Q: The target is a DUF47 family protein from a Chlorobiaceae bacterium, possibly a single domain of it: MRANDLIKTIGNVIVEVDVIRSSLGRNTSDRVHLDNVRDELDTCQRKIVRSFIDENTEDFKKHAAALKEVDKELCRTIDDMKKLTETLANLDRFVSAVGKIVALIV

The starting nanobody, numbered sequentially along its chain, is: EVQLVESGGGLVQAGGSLGLSCSASGLEFSIYNMGWYRQAPGKQREFVARISFVGNTDYADTVKGRFTISRDNAKNTVYLQMNSLKPEDTAVYYCSSQYRGEPPYWGQGTLVTVSS

A model of the two together, with the target as the first chain:
């Protein structure tokens, strides 16, 4: 996964999170959770867009591979509101994986 | 009811260190982004540091390398370790919960005074 693919993947997840957030009432725990996911992903994406990441390092390859696996599991559940709890857990894993890539920014 | 309670403020000499704590109740702490802000007399409240619900951190340029934010989800507590303090760090320090969809919750603040 290249840095441009990473930026695009984060953007796609933000769109899906925005769709889910719009269907939930403010002040619900799930809405607060999703709002904070959205905010963190936006912050991380902006940092990646404005930076350089060496895609050839073992650390990048490791964290990019981990993100790809989490994205696959997230895609399985994100469109099914009956699986919202599982989607939230997968979103936490996704945000954490993105954060590890951001930590590689020089 | 959401409550954020800061502690650890006080008087410290320039070059010294001080640790602040903020205990949170009435919210599901593990999913909230948390932050510290400060307000000096006659100035607007300014950002100091934040820590995301997954542990990602960010700092104002004026405090980078001197301040460290951390969290302990088991204790519902966020911390601010302040080192190499300067008189310019004198302010009331506020803990906040960061929630995009609503105004953040704020604590009452704790006063930090750095004397030269």
């Amino acid at each position: 996964m290249r840095a441009n693919d990473l930026i695009k993947t984060i953007g796609n997840v933000i769109v899906e999170v925005d769709v889910i957030r719009s269907s939930l009432g403010r002040n619900t725990s799930d809405r607060v959770h999703l709002d904070n996911v959205r905010d963190e992903l936006d912050t991380c994406q902006r940092k990646i867009v404005r930076s350089f990441i060496d895609e050839n390092t073992e650390d990048f390859k490791k964290h990019a591979a981990a993100l790809k696996e989490v994205d696959k599991e997230l895609c399985r559940t994100i469109d099914d509101m009956k699986k919202l709890t599982e989607t939230l857990a997968n979103l936490d894993r996704f945000v954490s994986a993105v954060g590890k890539i951001v930590a590689l920014i020089v | 009811e959401v409550q954020l309670v800061e502690s650890g403020g006080g008087l410290v000499q320039a070059g010294g260190s001080l640790g602040l704590s903020c205990s949170a109740s009435g919210l599901e702490f593990s999913i909230y982004n948390m932050g510290w802000y400060r307000q000096a007399p006659g100035k607007q409240r300014e950002f100091v540091a934040r820590i995301s619900f997954v542990g990602n951190t960010d700092y104002a340029d004026t405090v980078k390398g001197r301040f460290t934010i951390s969290r302990d989800n088991a204790k519902n507590t966020v911390y601010l370790q302040m080192n190499s303090l300067k008189p310019e760090d004198t302010a009331v320090y506020y803990c906040s919960s960061q929630y995009r969809g609503e105004p953040p919750y704020w604590g009452q603040g704790t006063l930090v005074t750095v004397s030269s």

A: Every structure and every effect on binding described here is a computed prediction, not a measurement.

Q: What does the nanobody mutant Ile31Phe/Arg50Tyr/Asn56Gln do?

A: It is predicted to weaken binding, so the starting design stays the reference, the best so far. There, Ile31 in CDR1 lies against the target's Val32 and His33, while in CDR2 Arg50 forms a salt bridge and Asn56 a hydrogen bond with the target's Glu40. The mutant cannot be placed reliably, and no single substitution can be blamed.

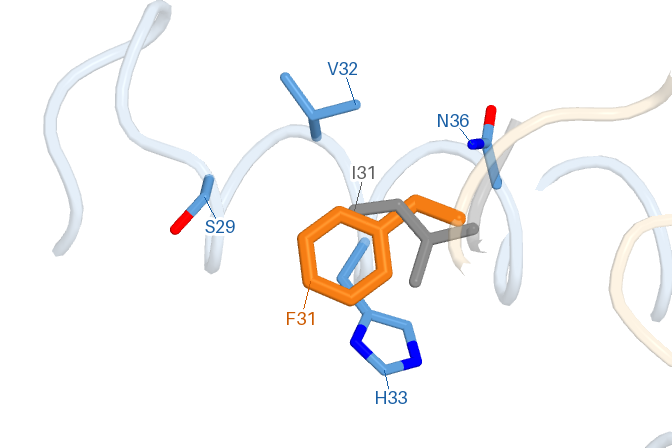
Ile31Phe near the target's Ser29, Val32, His33 and Asn36, with the old side chain gray, the new one orange and target residues blue. Dashes in these pictures mark polar contacts in a single prediction; some don't hold up in repeat predictions, and the text doesn't count them.

Q: What about Ser52Gly in CDR2?

A: This is computed to be unfavorable. Ser52 rests against the target's Glu40, and the glycine mutant has no dependable pose. Removing the side chain may cost that contact or loosen the loop.

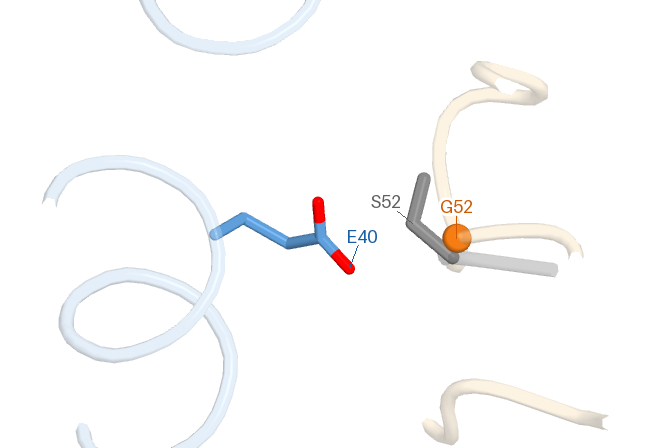
Ser52Gly beside the target's Glu40.

Q: And Arg50Lys?

A: Binding is predicted to weaken, and the model is unsure where the nanobody sits. Lysine keeps the positive charge but is shorter and lacks arginine's broad guanidinium group, so in this background it may not replace the salt bridge to the target's Glu40.

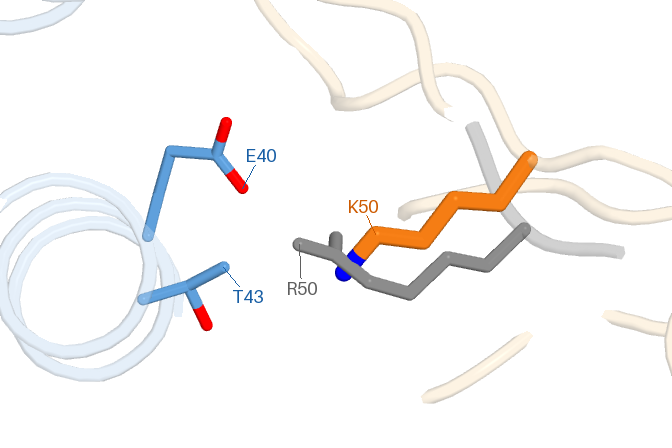
Arg50Lys with the target's Glu40 and Thr43.

Q: How does Tyr99Thr in CDR3 fare?

A: It is predicted to strengthen binding and becomes the reference. Tyrosine lay against the target's Val32 and Asp35, whereas threonine hydrogen-bonds to the target's Asn36. A small polar side chain may fit this stretch of helix more easily than a bulky ring.

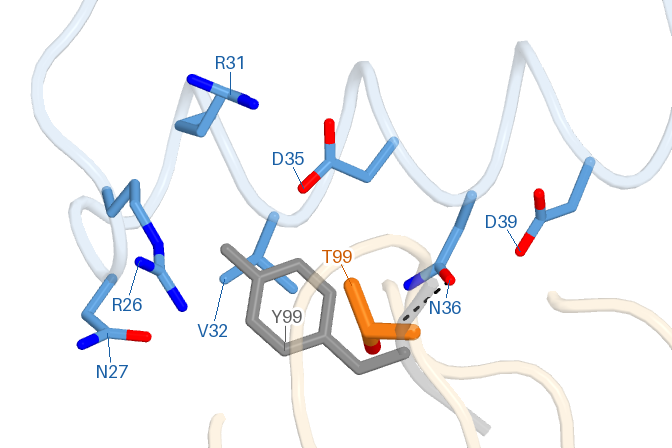
Tyr99Thr among target residues including Val32, Asp35 and Asn36.

Q: What happens with Asn33Gln in CDR1?

A: It is computed to be strongly unfavorable, with no trustworthy pose. Asn33 only grazes the target's Asn36 and Asp39, so its contacts hardly explain so large an effect. There may be little room for a longer side chain.

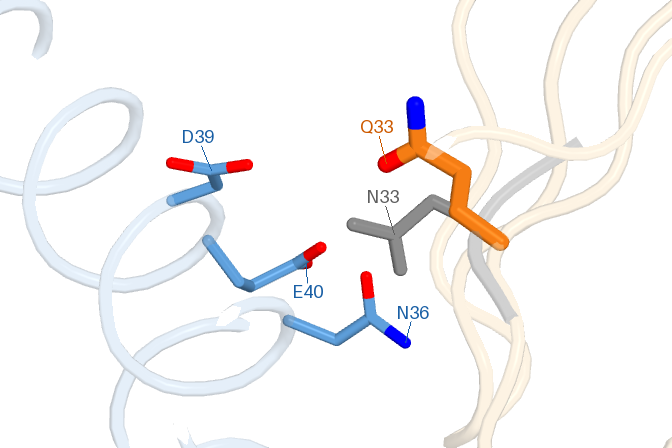
Asn33Gln near the target's Asn36, Asp39 and Glu40.

Q: What does Phe53Tyr/Val54Thr/Gly101Glu do?

A: Predicted binding strengthens greatly, and this mutant becomes the reference. In CDR2, Tyr53 keeps phenylalanine's contacts with the target's Asn36 and Val37, also reaches His33, Asp92 and Val95, and hydrogen-bonds to Asp92. Thr54 touches the target's Val95 and Ser96 but loses valine's contact with Asp92. In CDR3, where glycine made no lasting contact, Glu101 forms a salt bridge with the target's Arg21.

Elsewhere, the nanobody's Asn33 gains hydrogen bonds to the target's Asn36, while Thr99 loses its own. This mutant alone cannot divide the credit among the substitutions.

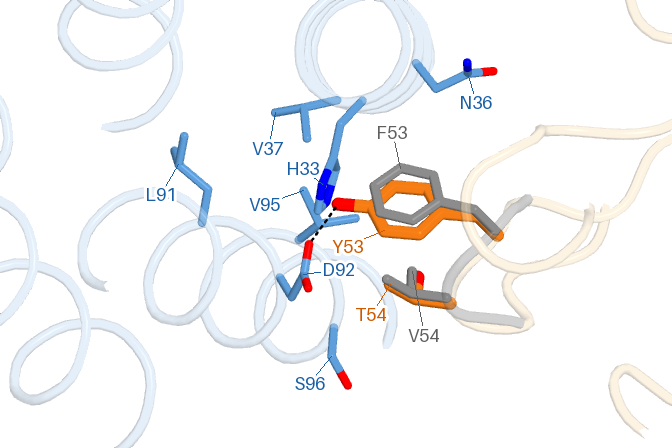
Phe53Tyr and Val54Thr with target residues including His33, Asn36, Val37, Asp92, Val95 and Ser96.

Q: And Thr54Val, which restores the original residue?

A: It is computed to be favorable and is carried forward. Valine keeps the contacts with the target's Val95 and Ser96 and regains Asp92. The two side chains have nearly the same shape, so a methyl probably suits this partly nonpolar spot better than a hydroxyl. The previous gain evidently came despite the threonine.

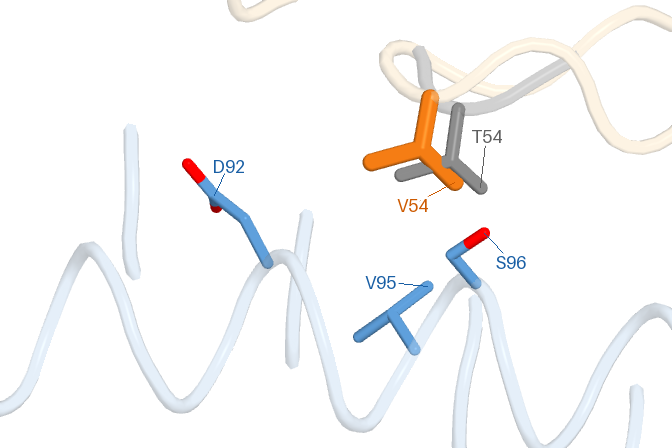
Thr54Val against the target's Asp92, Val95 and Ser96.

Q: What about Val54Pro?

A: Proline is predicted to weaken binding sharply. It touches only the target's Val95, giving up Asp92 and Ser96, and the nanobody's Asn56 loses a hydrogen bond to the backbone of that valine. A new hydrogen bond from Ser52 to the target's Glu40 does not compensate. Proline's constrained backbone may distort CDR2.

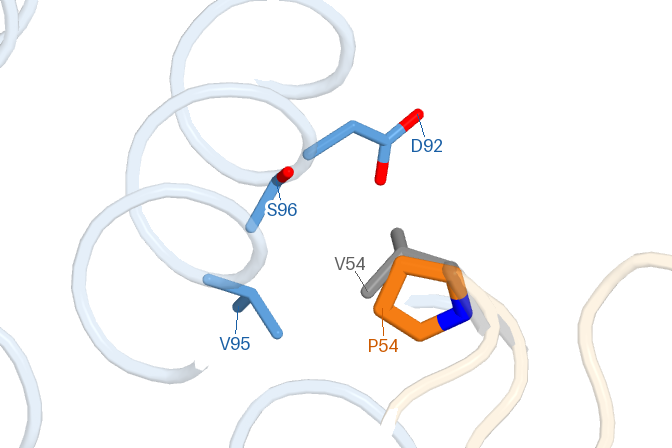
Val54Pro with the target's Asp92, Val95 and Ser96.

Q: How does Arg50Lys fare on the present reference?

A: Predicted binding is essentially unchanged, and arginine stays. Lysine trades the salt bridge with the target's Glu40 for a hydrogen bond and contact with Thr43. The same substitution was unfavorable earlier, so the improved interface may depend less on that bridge.

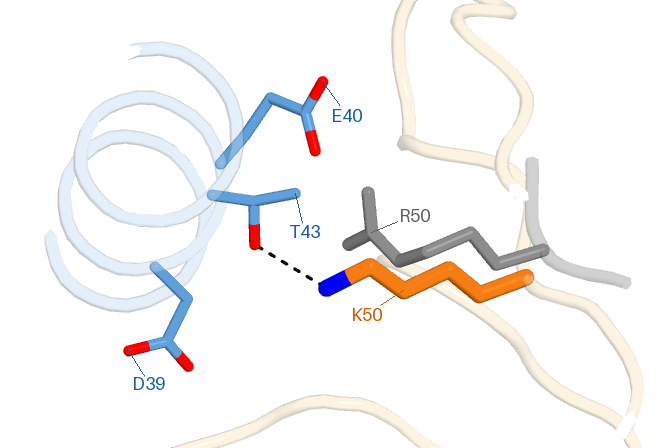
Arg50Lys near the target's Asp39, Glu40 and Thr43.

Q: What does Asn33Met/Tyr53Phe/Asp58Asn do?

A: It is computed to be highly unfavorable, and no reliable complex emerges. Methionine lacks the amide with which Asn33 hydrogen-bonds to the target's Asn36, phenylalanine lacks the hydroxyl that meets the target's Asp92, and asparagine lacks the charge that pairs Asp58 with the target's Lys47. Any of these could contribute.

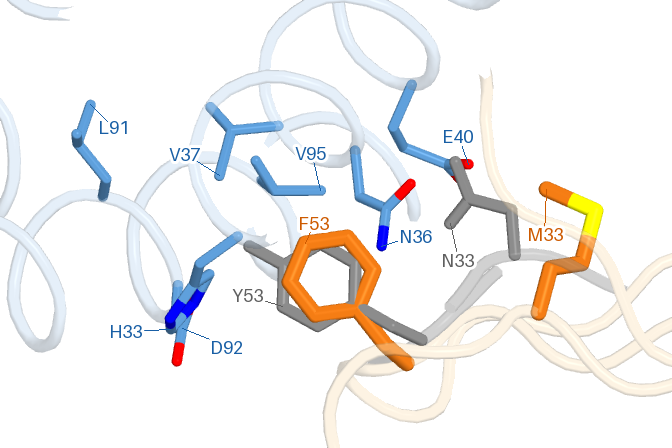
Tyr53Phe and Asn33Met among target residues including Asn36, Val37, Glu40 and Asp92.

Q: And Ser52Arg/Tyr53Trp/Asn56Ser, all in CDR2?

A: Binding is predicted to weaken greatly, and the pose becomes uncertain. Arginine and tryptophan add bulk where the loop already meets the target's Glu40 and Asp92. Serine may be too short for the hydrogen bonds Asn56 makes to the target's Glu40 and Val95 backbone. These effects cannot be separated.

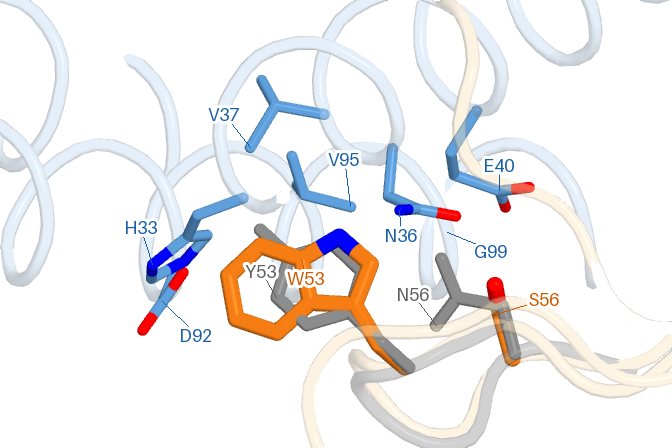
Tyr53Trp and Asn56Ser laid onto the earlier design's pose, near target residues including Glu40, Asp92, Val95 and Gly99.

Q: What happens with Gln98His in CDR3?

A: It is computed to be about neutral and is not kept. Glutamine just brushes the target's Asp39, and histidine brushes Asn36 and Asp39. Neither seems to contribute much.

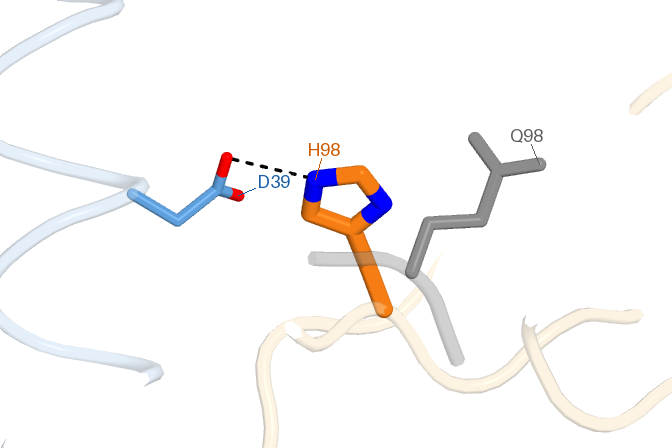
Gln98His beside the target's Asp39.

Q: What about Arg100Trp?

A: This substitution is predicted to strengthen binding, giving a new reference. Arg100 had a salt bridge with the target's Asp42 and a backbone hydrogen bond to Asp39, but sat near the target's positively charged Arg46. Tryptophan spreads across the target's Asp35, Arg38, Asp39 and Asp42. An unfavorable approach of the nanobody's Glu102 to the target's Asp35 also disappears.

Broad contact and less repulsion probably outweigh the lost polar bonds. Even charged side chains have nonpolar stems on which a ring can rest.

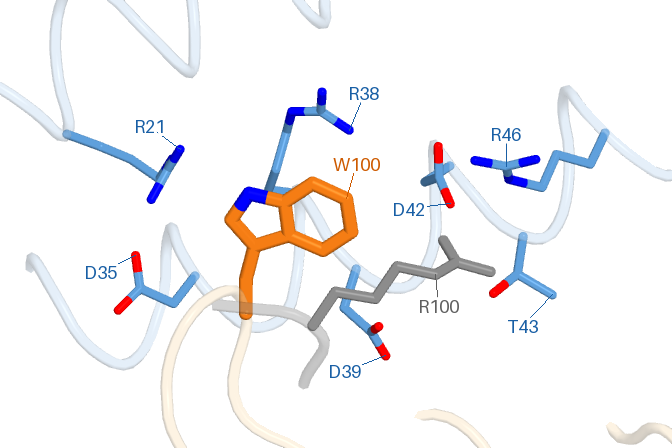
Arg100Trp with target residues including Asp35, Arg38, Asp39, Asp42 and Arg46.

Q: How does Asn33Arg/Ser52Asp/Tyr53Phe fare?

A: It is computed to be very unfavorable and has no convincing pose. Arginine is much longer than Asn33, which now hydrogen-bonds to the target's Asn36 and Asp39. Aspartate puts a negative charge beside the target's Glu40, and phenylalanine cannot hydrogen-bond to the target's Asp92. Which matters most is unresolved.

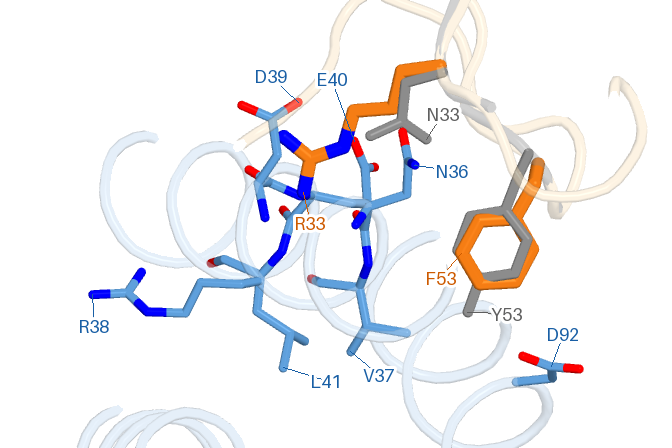
Tyr53Phe and Asn33Arg laid onto the earlier design's pose, near target residues including Asn36, Asp39, Glu40 and Asp92.

Q: And Tyr53Arg?

A: A large weakening of binding is predicted, with no settled placement. Arginine could in principle pair with the target's Asp92, but a flexible charged chain is probably a poor substitute for the ring lying against the target's His33, Asn36 and Val37.

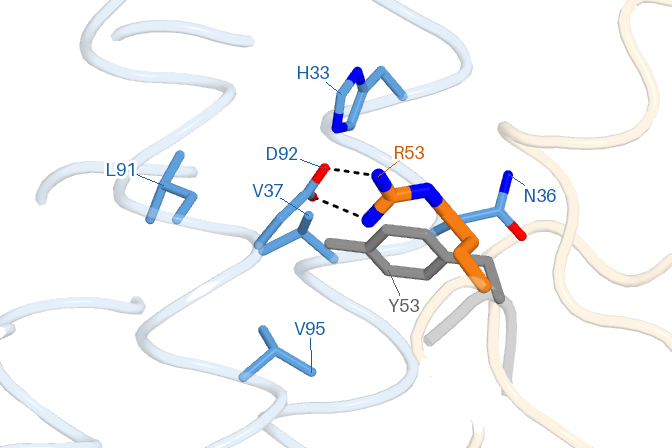
Tyr53Arg among target residues including His33, Asn36, Val37 and Asp92.

Q: What does Ser52Ala do?

A: It leaves predicted binding about the same, so serine stays. Alanine touches the target's Glu40 just as serine does, which suggests the hydroxyl is dispensable. Given the earlier glycine result, albeit in another background, a small side chain may be what counts.

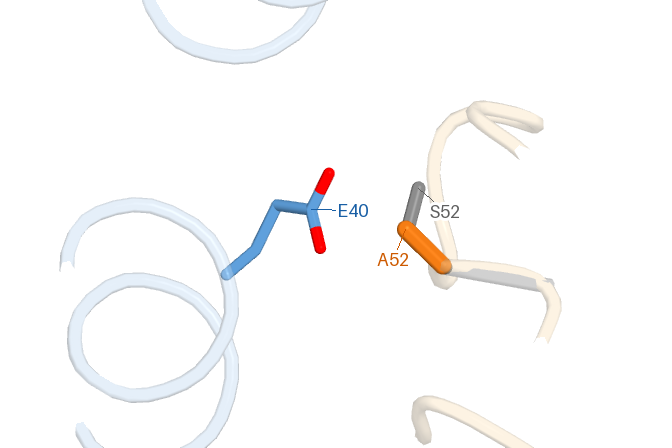
Ser52Ala beside the target's Glu40.

Q: What about Ile31Tyr/Arg50Tyr/Val54Glu?

A: The combination is computed to be strongly unfavorable, and its pose is unreliable. A larger ring replaces Ile31 against the target's Val32 and His33. Arg50, now paired with the target's Asp39, loses its charge, and Glu54 would bring a negative charge toward the target's Asp92. Each is a plausible cause, but none is isolated.

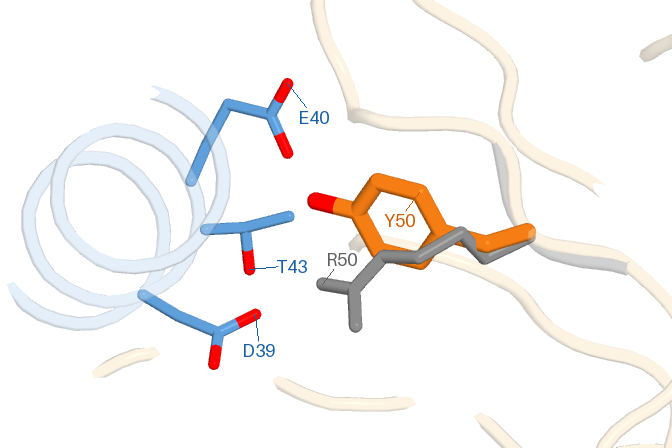
Arg50Tyr laid onto the earlier design's pose, with the target's Asp39, Glu40 and Thr43.

Q: And Glu28Phe/Glu101Leu/Glu102Gly?

A: These are predicted to weaken binding greatly. In CDR1, Glu28's hydrogen bond to the target's Ser29 gives way to a glancing touch. In CDR3, Leu101 contacts the target's Asp35 in place of the salt bridge to Arg21, and Gly102 loses the salt bridge to the target's Arg26. The nanobody's Asn33 also loses hydrogen bonds to the target's Asn36. The glutamates appear useful as a group, though their individual shares are unknown.

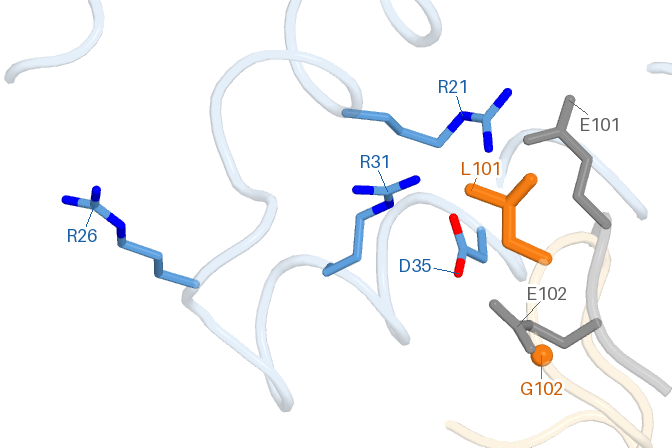
Glu101Leu and Glu102Gly near the target's Arg21, Arg26, Arg31 and Asp35.

Q: What does Tyr53Phe do by itself?

A: It is computed to be unfavorable. Phenylalanine keeps the contacts with the target's His33, Asn36, Val37 and Asp92 but loses the hydrogen bond to Asp92. That isolates the hydroxyl and suggests it contributed to the earlier gain. The loss is smaller than in the combinations containing Tyr53Phe, so their other substitutions probably did harm too.

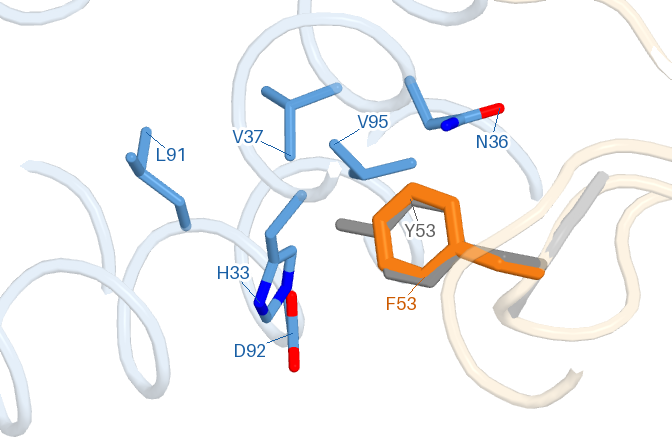
Tyr53Phe with target residues including His33, Asn36, Val37 and Asp92.

Q: Which design is best overall?

A: The one carrying Phe53Tyr/Tyr99Thr/Arg100Trp/Gly101Glu, with Val54 restored. It is predicted to bind much more strongly than the starting nanobody, and its interface is modelled with confidence.

Its sequence is: EVQLVESGGGLVQAGGSLGLSCSASGLEFSIYNMGWYRQAPGKQREFVARISYVGNTDYADTVKGRFTISRDNAKNTVYLQMNSLKPEDTAVYYCSSQTWEEPPYWGQGTLVTVSS

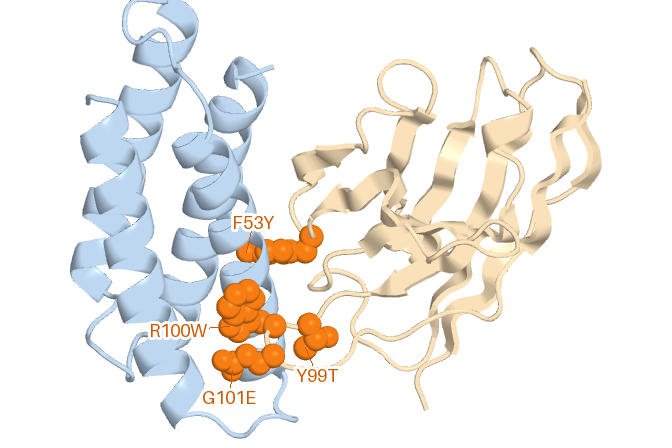
The final complex, with the target pale blue, the nanobody pale orange and side chains that differ from the start as orange spheres.

Q: What does this target want from a binder?

A: The predictions favor a CDR2 that bridges two helical stretches of the target. Tyrosine at nanobody position 53 supplies a ring for the target's His33, Asn36 and Val37 and a hydroxyl for Asp92. Valine at 54 fits against the target's Asp92, Val95 and Ser96, and position 52 does well with serine or alanine. In CDR1, asparagine at 33 hydrogen-bonds to the target's Asn36 and Asp39. In CDR3, threonine is preferred to tyrosine at 99, and tryptophan to arginine at 100.

Complementary charges surround these contacts: the nanobody's Glu101, Glu102 and Asp58 meet the target's Arg21, Arg26 and Lys47, and Arg50 meets the target's Asp39. Ile31 and Asn56 add nonpolar contact and hydrogen bonds, respectively. Apart from Arg50, where lysine is tolerated in the improved interface, these residues are only ever changed in combinations, so their individual worth is less certain.

The predictions argue against lengthening the side chain at 33, glycine at 52, arginine or phenylalanine at 53, proline or threonine at 54, and stripping the glutamates at 28, 101 and 102 together.